# Fitting a minibinder to a CHRD domain-containing protein

A phenylalanine near the target's C-terminus is the landmark of this site, with side chains from the binder's first and third helices gathered around it. The target is a CHRD domain-containing protein from Pedobacter sp. KBW06, and the binder is a 74-residue minibinder.

Target sequence: MLTKRLTQLKGISLKRSVLLLSTAFCMFVIFSSCKKKSNPPIPVKVPTEYTFTGPINAILAQTGSSAIGIFSATYITATKTLNYNIFFNGLDPENINLHQGNSSIPGSLIANLKKTGTAYVSPLLGSVVLNDQSEKELLNGNLYVNMTSVKFPAGEIRGKIFLIKN

Starting binder: MREEFEEMLDLMKKILRIVKKTGDPGLYERLEKIAEEFKEFLDEFDEEDEEVMQIILRLFHEFWRVIIDYLRKQ

This is the structural model for those sequences.
């Protein structure tokens, strides 16, 4: 039963992955204006956008907190814009920060995410424009999110950000 | 990565308990199905199987997307 479901889901996922790779390949050709101007092949391997997800919890922060969160985002390559949607429950964040690094080593601050008015309201929706270095670290899986609170000013919950490849 | 995926499953289980208490059985059923599929793939997960790893990540993202869409309509 699981083997059949795995084959079916792998088949669907494989078709989606192949389609997305083909789409990214066509985007390379679009940079050379091939569609309307019949321009064949400059392969462009950079997707137009990327999707990210990850759990946020106390494990990496080592706080024992029962607070939880979920990071999700879409990164638009052309505008270098990360559009995030971050769920959290069980804490009152003072800061929600993106950091460079592997969450076990202190990393550089990439961004302090903007509050909804005077406080963070879950889900937190927003955008941040990344520079070239931060884009590189995001795409290499080297960013994490950290949520601080009054009780845990170094971070109550933390989560690595995972790239979903298509 | 198995540890991180087990953390994701544990998080989904916590959320399912919360959703069950809110009394929306349609939402619960949708989310439970995604979590069951996640667990089935995680049980057979091999660190060298990148396609299964990506399916697991997409199921986690889908679980959350269902919740986000639900909350925006409330």
């Amino acid at each position: 039963m699981l083997t059949k479901r795995l084959t079916q889901l792998k088949g669907i996922s494989l078709k989606r992955s192949v389609l997305l790779l083909s789409t990214a390949f066509c985007m390379f050709v679009i940079f050379s204006s091939c569609k309307k101007k019949s321009n064949p092949p400059i392969p462009v391997k950079v997707p137009t956008e990327y999707t990210f997800t990850g759990p946020i919890n106390a494990i990496l922060a080592q706080t024992g907190s029962s607070a939880i969160g979920i990071f999700s985002a879409t990164y638009i390559t052309a505008t270098k814009t990360l559009n995030y949607n971050i769920f959290f429950n069980g804490l009152d964040p003072e800061n929600i920060n993106l950091h460079q690094g592997n969450s076990s080593i202190p990393g550089s601050l990439i961004a302090n995410l903007k509050k909804t008015g005077t406080a963070y309201v879950s889900p937190l929706l927003g955008s941040v424009v990344l520079n070239d270095q931060s884009e590189k670290e995001l795409l290499n899986g080297n960013l994490y999110v950290n949520m601080t609170s009054v009780k845990f000013p170094a971070g109550e919950i933390r989560g690595k950000i995972f790239l979903i490849k298509n | 990565m198995r540890e991180e995926f087990e953390e994701m499953l544990d998080l989904m289980k916590k959320i399912l308990r919360i959703v069950k208490k809110t009394g929306d059985p349609g939402l619960y059923e949708r989310l439970e199905k995604i979590a069951e599929e996640f667990k089935e793939f995680l049980d057979e997960f091999d660190e060298e199987d990148e396609e299964v790893m990506q399916i697991i990540l997409r199921l986690f993202h889908e679980f959350w997307r269902v919740i986000i869409d639900y909350l925006r309509k409330q």

That phenylalanine, Phe162, lies in a loop beside a β-sheet face carrying Thr53, Gly54, Pro55, Ile70 and Phe87. Every structure and binding verdict here comes from computation rather than experiment. Each trial modifies the best design so far, called the template, and is compared with it.

## 1. Glutamate 37 and phenylalanine 60

Changing glutamate 37 to glycine and phenylalanine 60 to asparagine greatly weakens predicted binding. Phe60, on helix 3, covers target Thr53, Gly54, Pro55 and Ile70, whereas asparagine only hydrogen-bonds to Thr53. The binder shifts, and its Glu4 and Met8 leave target Phe162. Position 37 has no lasting contact either way, so the missing ring is the likelier cause, though this trial cannot separate them.

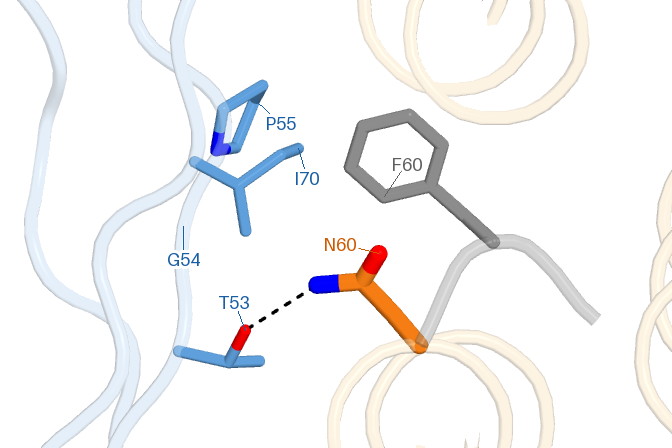
Phenylalanine 60 to asparagine, with the old side chain gray, the new one orange, and target Thr53, Gly54, Pro55 and Ile70 blue. Only one of the repeated predictions is pictured each time, with dashes for its possible hydrogen bonds; the text counts only contacts that most of the models share.

## 2. Glutamate 37

As far as predicted binding goes, glutamate 37 to glutamine is about neutral. The pose moves, but neither side chain engages the target from this helix 2 position, so its charge probably matters little. The template stays.

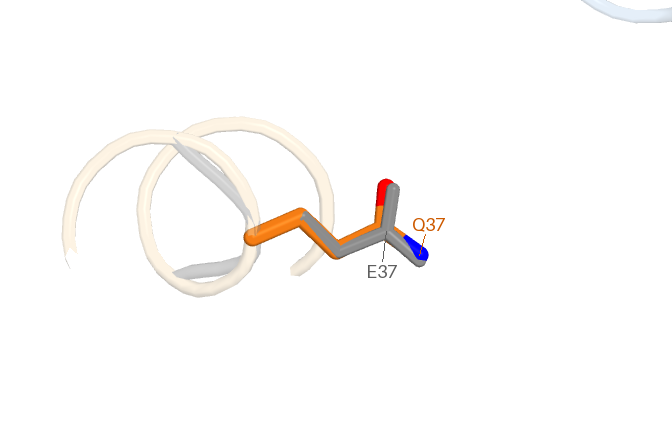
Glutamate 37 to glutamine, with the old binder overlaid on the new pose and no target residue near enough to draw.

## 3. Glutamate 4

Glutamate 4 to arginine leaves the design a weaker predicted binder. Both side chains reach from helix 1 to lie against target Phe162, so that contact does not explain the loss. The reversed charge or the accompanying shift in pose may be responsible, and the replacement is dropped.

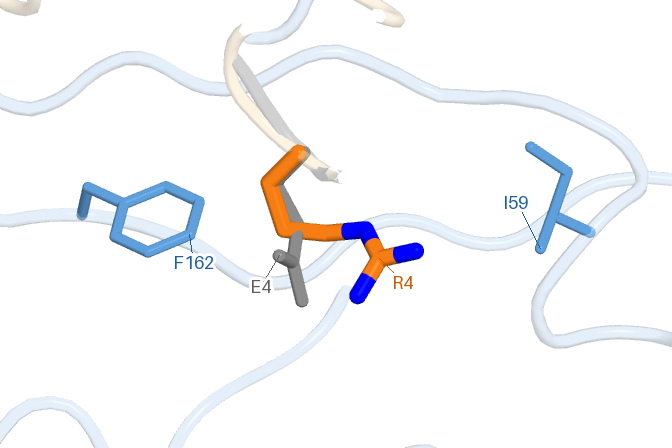
Glutamate 4 to arginine near target Ile59 and Phe162, with the old binder overlaid on the new pose.

## 4. Glutamate 44

For glutamate 44 to glycine, the computed effect on binding is essentially nil. Neither residue holds a contact with the target. Glycine often destabilizes helices, but no cost shows at this spot in helix 2. The template is unchanged.

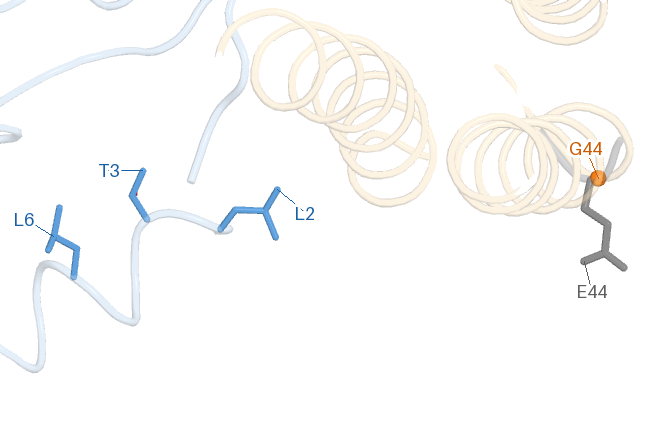
Glutamate 44 to glycine, with target Leu2, Thr3 and Leu6.

## 5. Leucine 57

Leucine 57 to tyrosine sharply weakens modelled binding. This helix 3 position still rests on target Phe162, but the neighboring binder Arg58 loses its packing against target Ile164. Perhaps the site accommodates tyrosine's projecting hydroxyl poorly, although the contacts say little about why the loss is so large. Leucine stays.

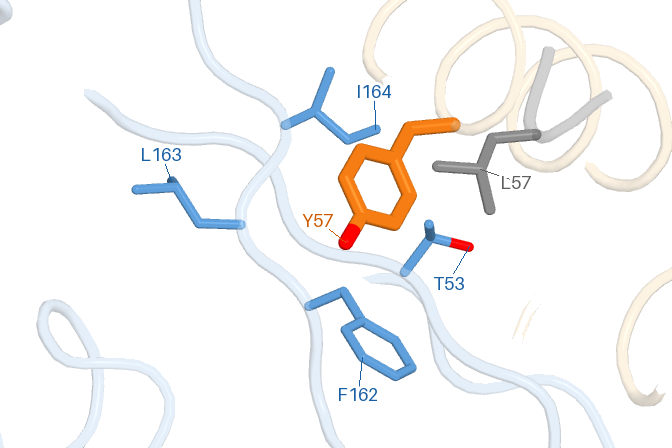
Leucine 57 to tyrosine among target Thr53, Phe162, Leu163 and Ile164.

## 6. Glutamate 4 and isoleucine 68

In terms of predicted binding, glutamate 4 to aspartate with isoleucine 68 to threonine is beneficial. The shorter Asp4 keeps its contact with target Phe162 and adds a salt bridge to target Lys160. On helix 3, Thr68 only grazes target Asn85, where isoleucine sat against it. The salt bridge is a plausible source of the gain, but neither replacement is tested alone. Both enter the template.

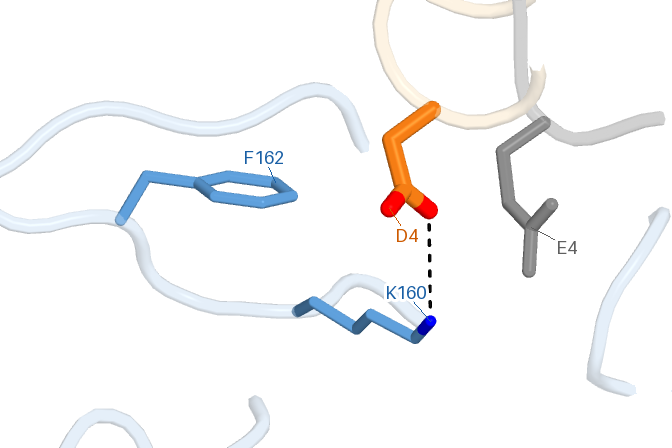
Glutamate 4 to aspartate beside target Lys160 and Phe162.

## 7. Methionine 8 and threonine 68

Methionine 8 to leucine plus threonine 68 to serine gives a much weaker binder in the prediction. Met8, on helix 1, spans target Pro55 and Phe162, while leucine reaches only Pro55. Ser68 loses touch with target Asn85.

The pose shifts too. Binder Gln54 gains a hydrogen bond to the backbone of target Leu163, but Asp4 lets go of target Lys160 and Phe162, and Leu11 leaves target Pro55. Methionine's flexible reach may help seat helix 1, though serine could share the blame. Neither replacement is kept.

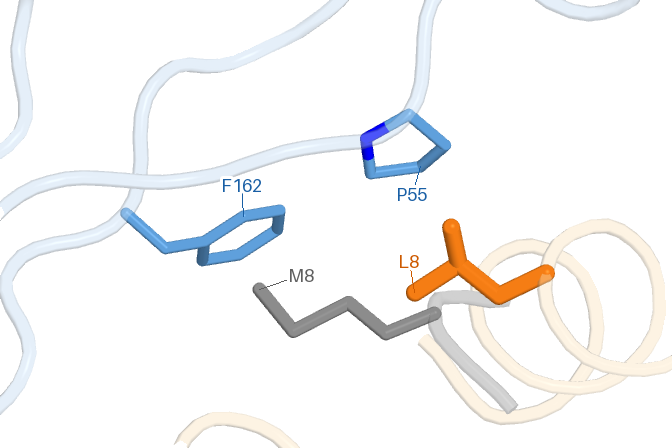
Methionine 8 to leucine, with target Pro55 and Phe162.

## 8. Leucine 11

For leucine 11 to isoleucine, the computed effect on binding is strongly favorable. Both isomers contact target Pro55, Ile68 and Ile70, so the visible differences lie elsewhere. Binder Glu7, Lys14 and Ile15 now meet target Pro55, Ile68 and Phe87, respectively, while binder Trp64 loses its hydrogen bond to target Ser72. Branching closer to the backbone may let helix 1 settle more snugly on the sheet. Ile11 joins the template.

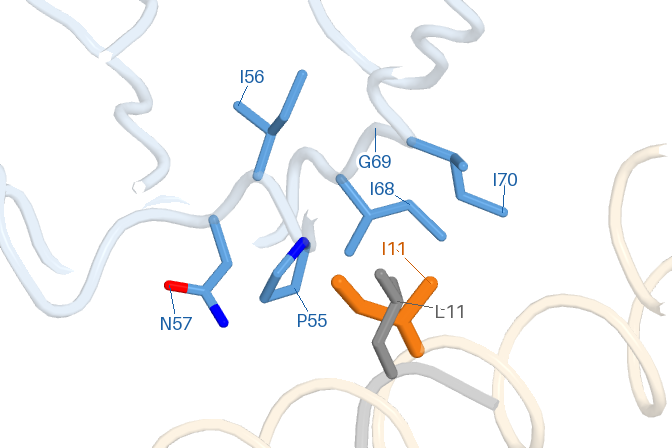
Leucine 11 to isoleucine, with target Pro55, Asn57, Ile68, Ile70 and their neighbors.

## 9. Methionine 1

Methionine 1 to phenylalanine leaves predicted binding about unchanged. Either residue leans on target Phe162 from the binder's N-terminal loop, suggesting that a ring adds little here. Binder Glu7 picks up a hydrogen bond to target Asn57 without clear benefit, and the template keeps methionine.

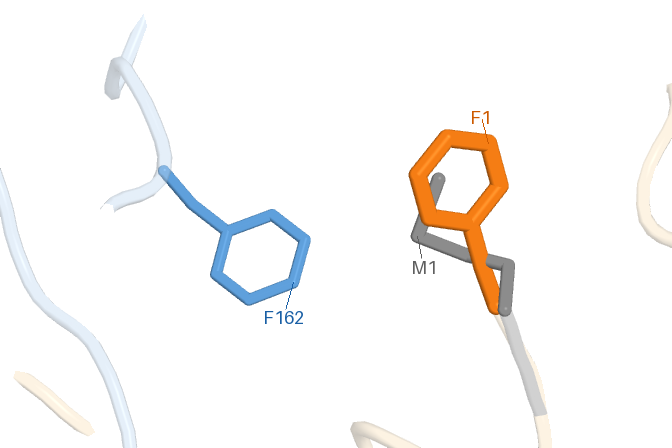
Methionine 1 to phenylalanine beside target Phe162, with the old binder overlaid on the new pose.

## 10. Leucine 57 and phenylalanine 63

As far as modelled binding goes, leucine 57 to glutamate with phenylalanine 63 to alanine is highly detrimental. In the template, Leu57 sits against target Thr53 and Phe162, and Phe63 brushes target Ile70. The variant cannot be placed reliably, so its contacts are unknown. Burying a carboxylate against Phe162 would probably be costly, and removing the ring at 63 might disturb the binder's own packing. Both are discarded.

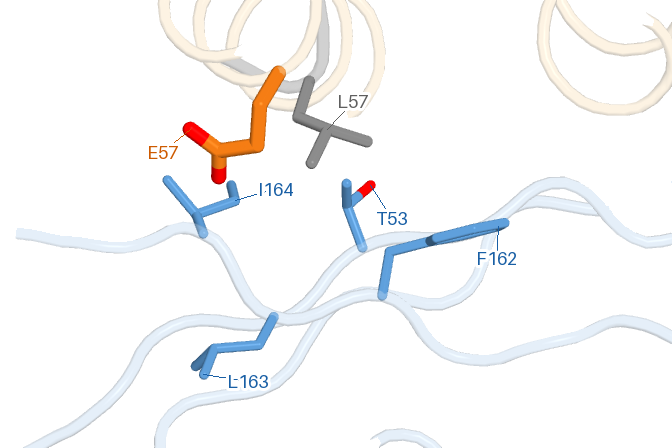
Leucine 57 to glutamate, overlaid on the template's pose near target Thr53, Phe162, Leu163 and Ile164.

## 11. Phenylalanine 60

Phenylalanine 60 to aspartate leaves the design a far weaker predicted binder. No trustworthy arrangement of the complex emerges. Target Gly54, having no side chain, presumably leaves room for a flat ring among Thr53, Pro55 and Ile70. A short, charged aspartate would cover little of that patch and resist losing its water. Phe60 stays.

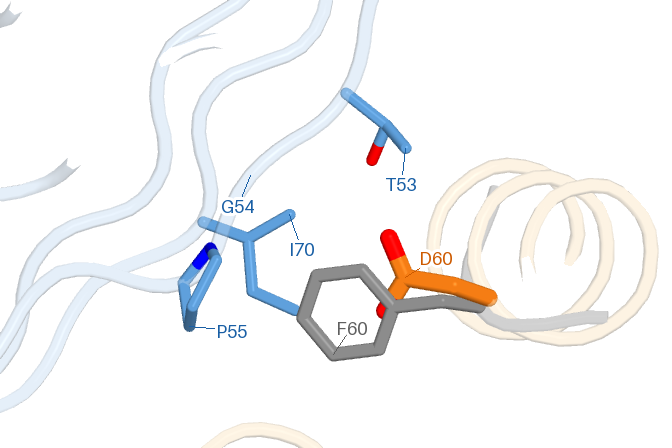
Phenylalanine 60 to aspartate, overlaid on the template's pose at target Thr53, Gly54, Pro55 and Ile70.

## 12. Glutamate 50 and phenylalanine 63

For glutamate 50 to glutamine with phenylalanine 63 to threonine, the predicted effect on binding is roughly null. Glu50's salt bridge to target Lys165 fades to a glancing contact, and position 63 still just skims target Ile70.

The binder repositions, so its Phe60 leaves target Thr53 and its Trp64 trades target Phe87 for Ser72. Trp64's hydrogen bond moves to the backbone of target Asn85, and binder His61 bonds to Ser72. These gains and losses may cancel, and the template stands.

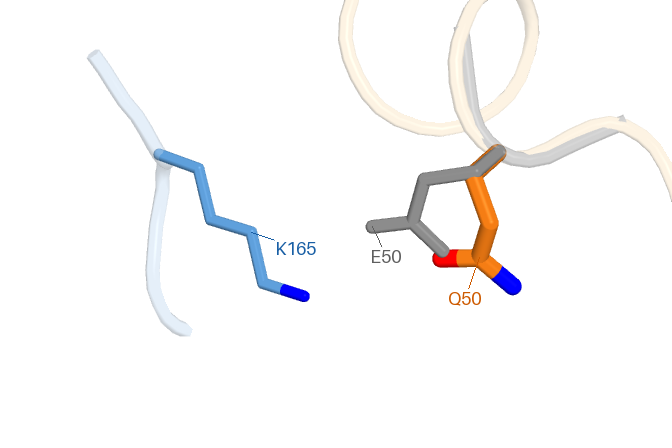
Glutamate 50 to glutamine beside target Lys165, with the old binder overlaid on the new pose.

## 13. Isoleucine 15

Isoleucine 15 to alanine weakens predicted binding. From helix 1, isoleucine reaches a hydrophobic cluster of target Ile68, Ile70 and Phe87, and alanine falls short of it. New hydrogen bonds from binder His61 to target Ser72 and from binder Trp64 to the target's Asn85 backbone apparently do not compensate. Isoleucine is retained.

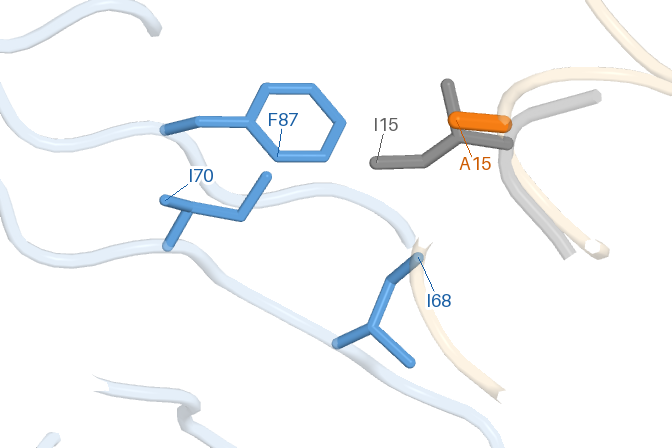
Isoleucine 15 to alanine, with target Ile68, Ile70 and Phe87.

## 14. Tryptophan 64

Where computed binding is concerned, tryptophan 64 to histidine is beneficial. Tryptophan, on helix 3, touches target Ile70, Asn85, Phe87 and Pro123, hydrogen-bonding to Asn85. Histidine nestles against Ile70, Phe71, Ser72 and Asn85, and hydrogen-bonds to both Ser72 and Asn85.

Binder Phe63 and Ile67 also close onto target Ile70 and Phe87, although Leu57 loses target Thr53. The smaller ring, able to donate and accept hydrogen bonds, seems better matched to this polar patch. His64 enters the template.

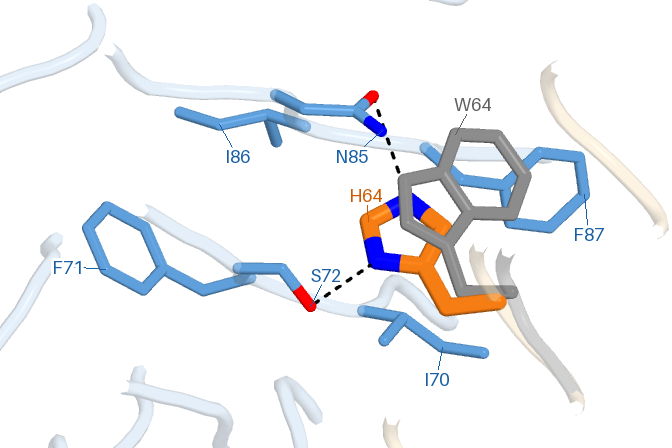
Tryptophan 64 to histidine near target Ile70, Phe71, Ser72, Asn85 and Phe87, with the old binder overlaid on the new pose.

## 15. Glutamine 54 and leucine 57

Glutamine 54 to glutamate with leucine 57 to phenylalanine yields an about equally good binder, by prediction. Glu54 preserves the packing and backbone hydrogen bond at target Lys165, and Phe57 contacts target Phe162 and Ile164 as leucine does. The salt bridges from binder Asp4 and Glu50 disappear without an evident net cost. Tolerance of phenylalanine hints that tyrosine's trouble is its hydroxyl, though the surrounding sequence now differs. The template is unchanged.

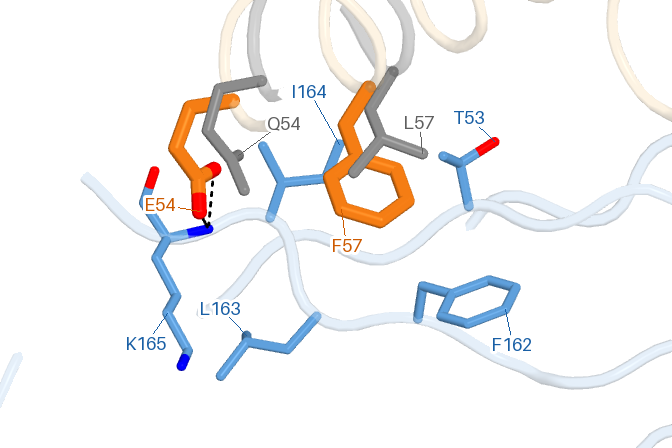
Leucine 57 to phenylalanine and glutamine 54 to glutamate, with target Thr53 and Phe162 through Lys165.

## 16. Leucine 57 and phenylalanine 60

For leucine 57 to alanine with phenylalanine 60 to leucine, the computed effect on binding is very unfavorable. Ala57 loses target Phe162 and scarcely reaches Ile164, while Leu60 retains only a faint contact with target Thr53.

Binder Asp4, His61 and His64 also lose contacts with target Lys160, Thr53 and Phe71, respectively, although His64 gains a hydrogen bond to the Asn85 backbone. Hydrophobicity without enough bulk appears insufficient, but the cost cannot be divided between the replacements. Neither is carried forward.

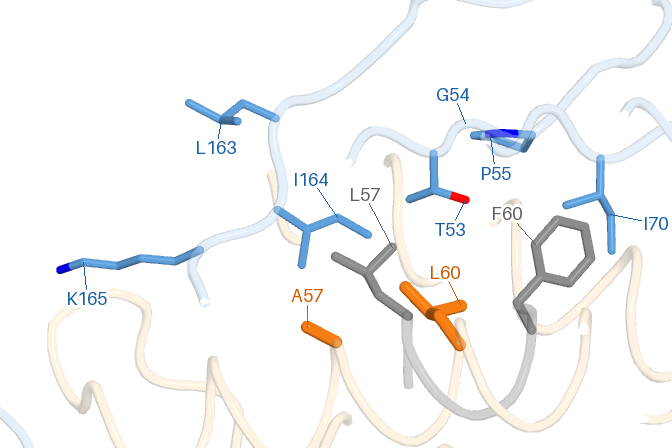
Phenylalanine 60 to leucine and leucine 57 to alanine, with target Thr53 through Pro55, Ile70 and Leu163 through Lys165.

## What this target wants from a binder

The best design comes from trial 14, and its predicted binding is far better than the starting design's, with a confidently modelled interface. It carries glutamate 4 to aspartate, leucine 11 to isoleucine, tryptophan 64 to histidine and isoleucine 68 to threonine.

Final binder: MREDFEEMLDIMKKILRIVKKTGDPGLYERLEKIAEEFKEFLDEFDEEDEEVMQIILRLFHEFHRVITDYLRKQ

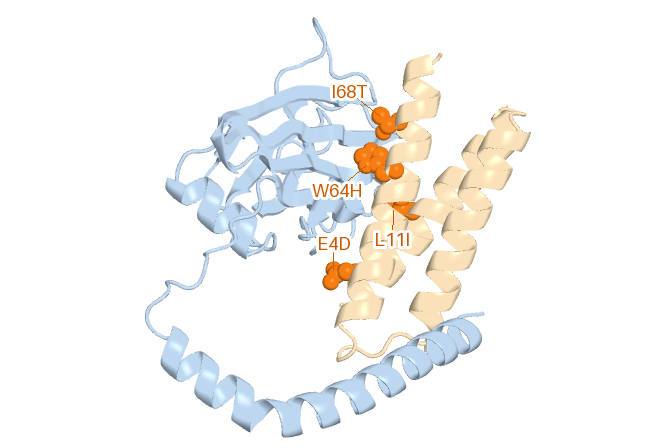
The final complex, with the target pale blue, the binder pale orange and side chains that differ from the start as orange spheres.

The predictions favor a well-filled hydrophobic center. That means an aromatic ring at binder position 60 over target Gly54 and Pro55, isoleucines at 11 and 15 against target Ile68 and Ile70, and leucine or possibly phenylalanine at 57 beside target Phe162. A long, flexible methionine at 8 probably helps by spanning Pro55 and Phe162.

Around that center, they favor compact polar side chains. Histidine at 64 suits target Ser72 and Asn85. Aspartate at 4, facing target Lys160, and threonine at 68, which hydrogen-bonds to Asn85 in the final model, are supported as a pair. Binder positions 1, 37, 44, 50 and 63 show some latitude.

The changes to avoid, by these predictions, are small polar residues at 60, tyrosine and probably glutamate at 57, shrinking 57 and 60 together, alanine at 15 and arginine at 4. Extra hydrogen bonds elsewhere do not appear to repay the loss of a central hydrophobic side chain.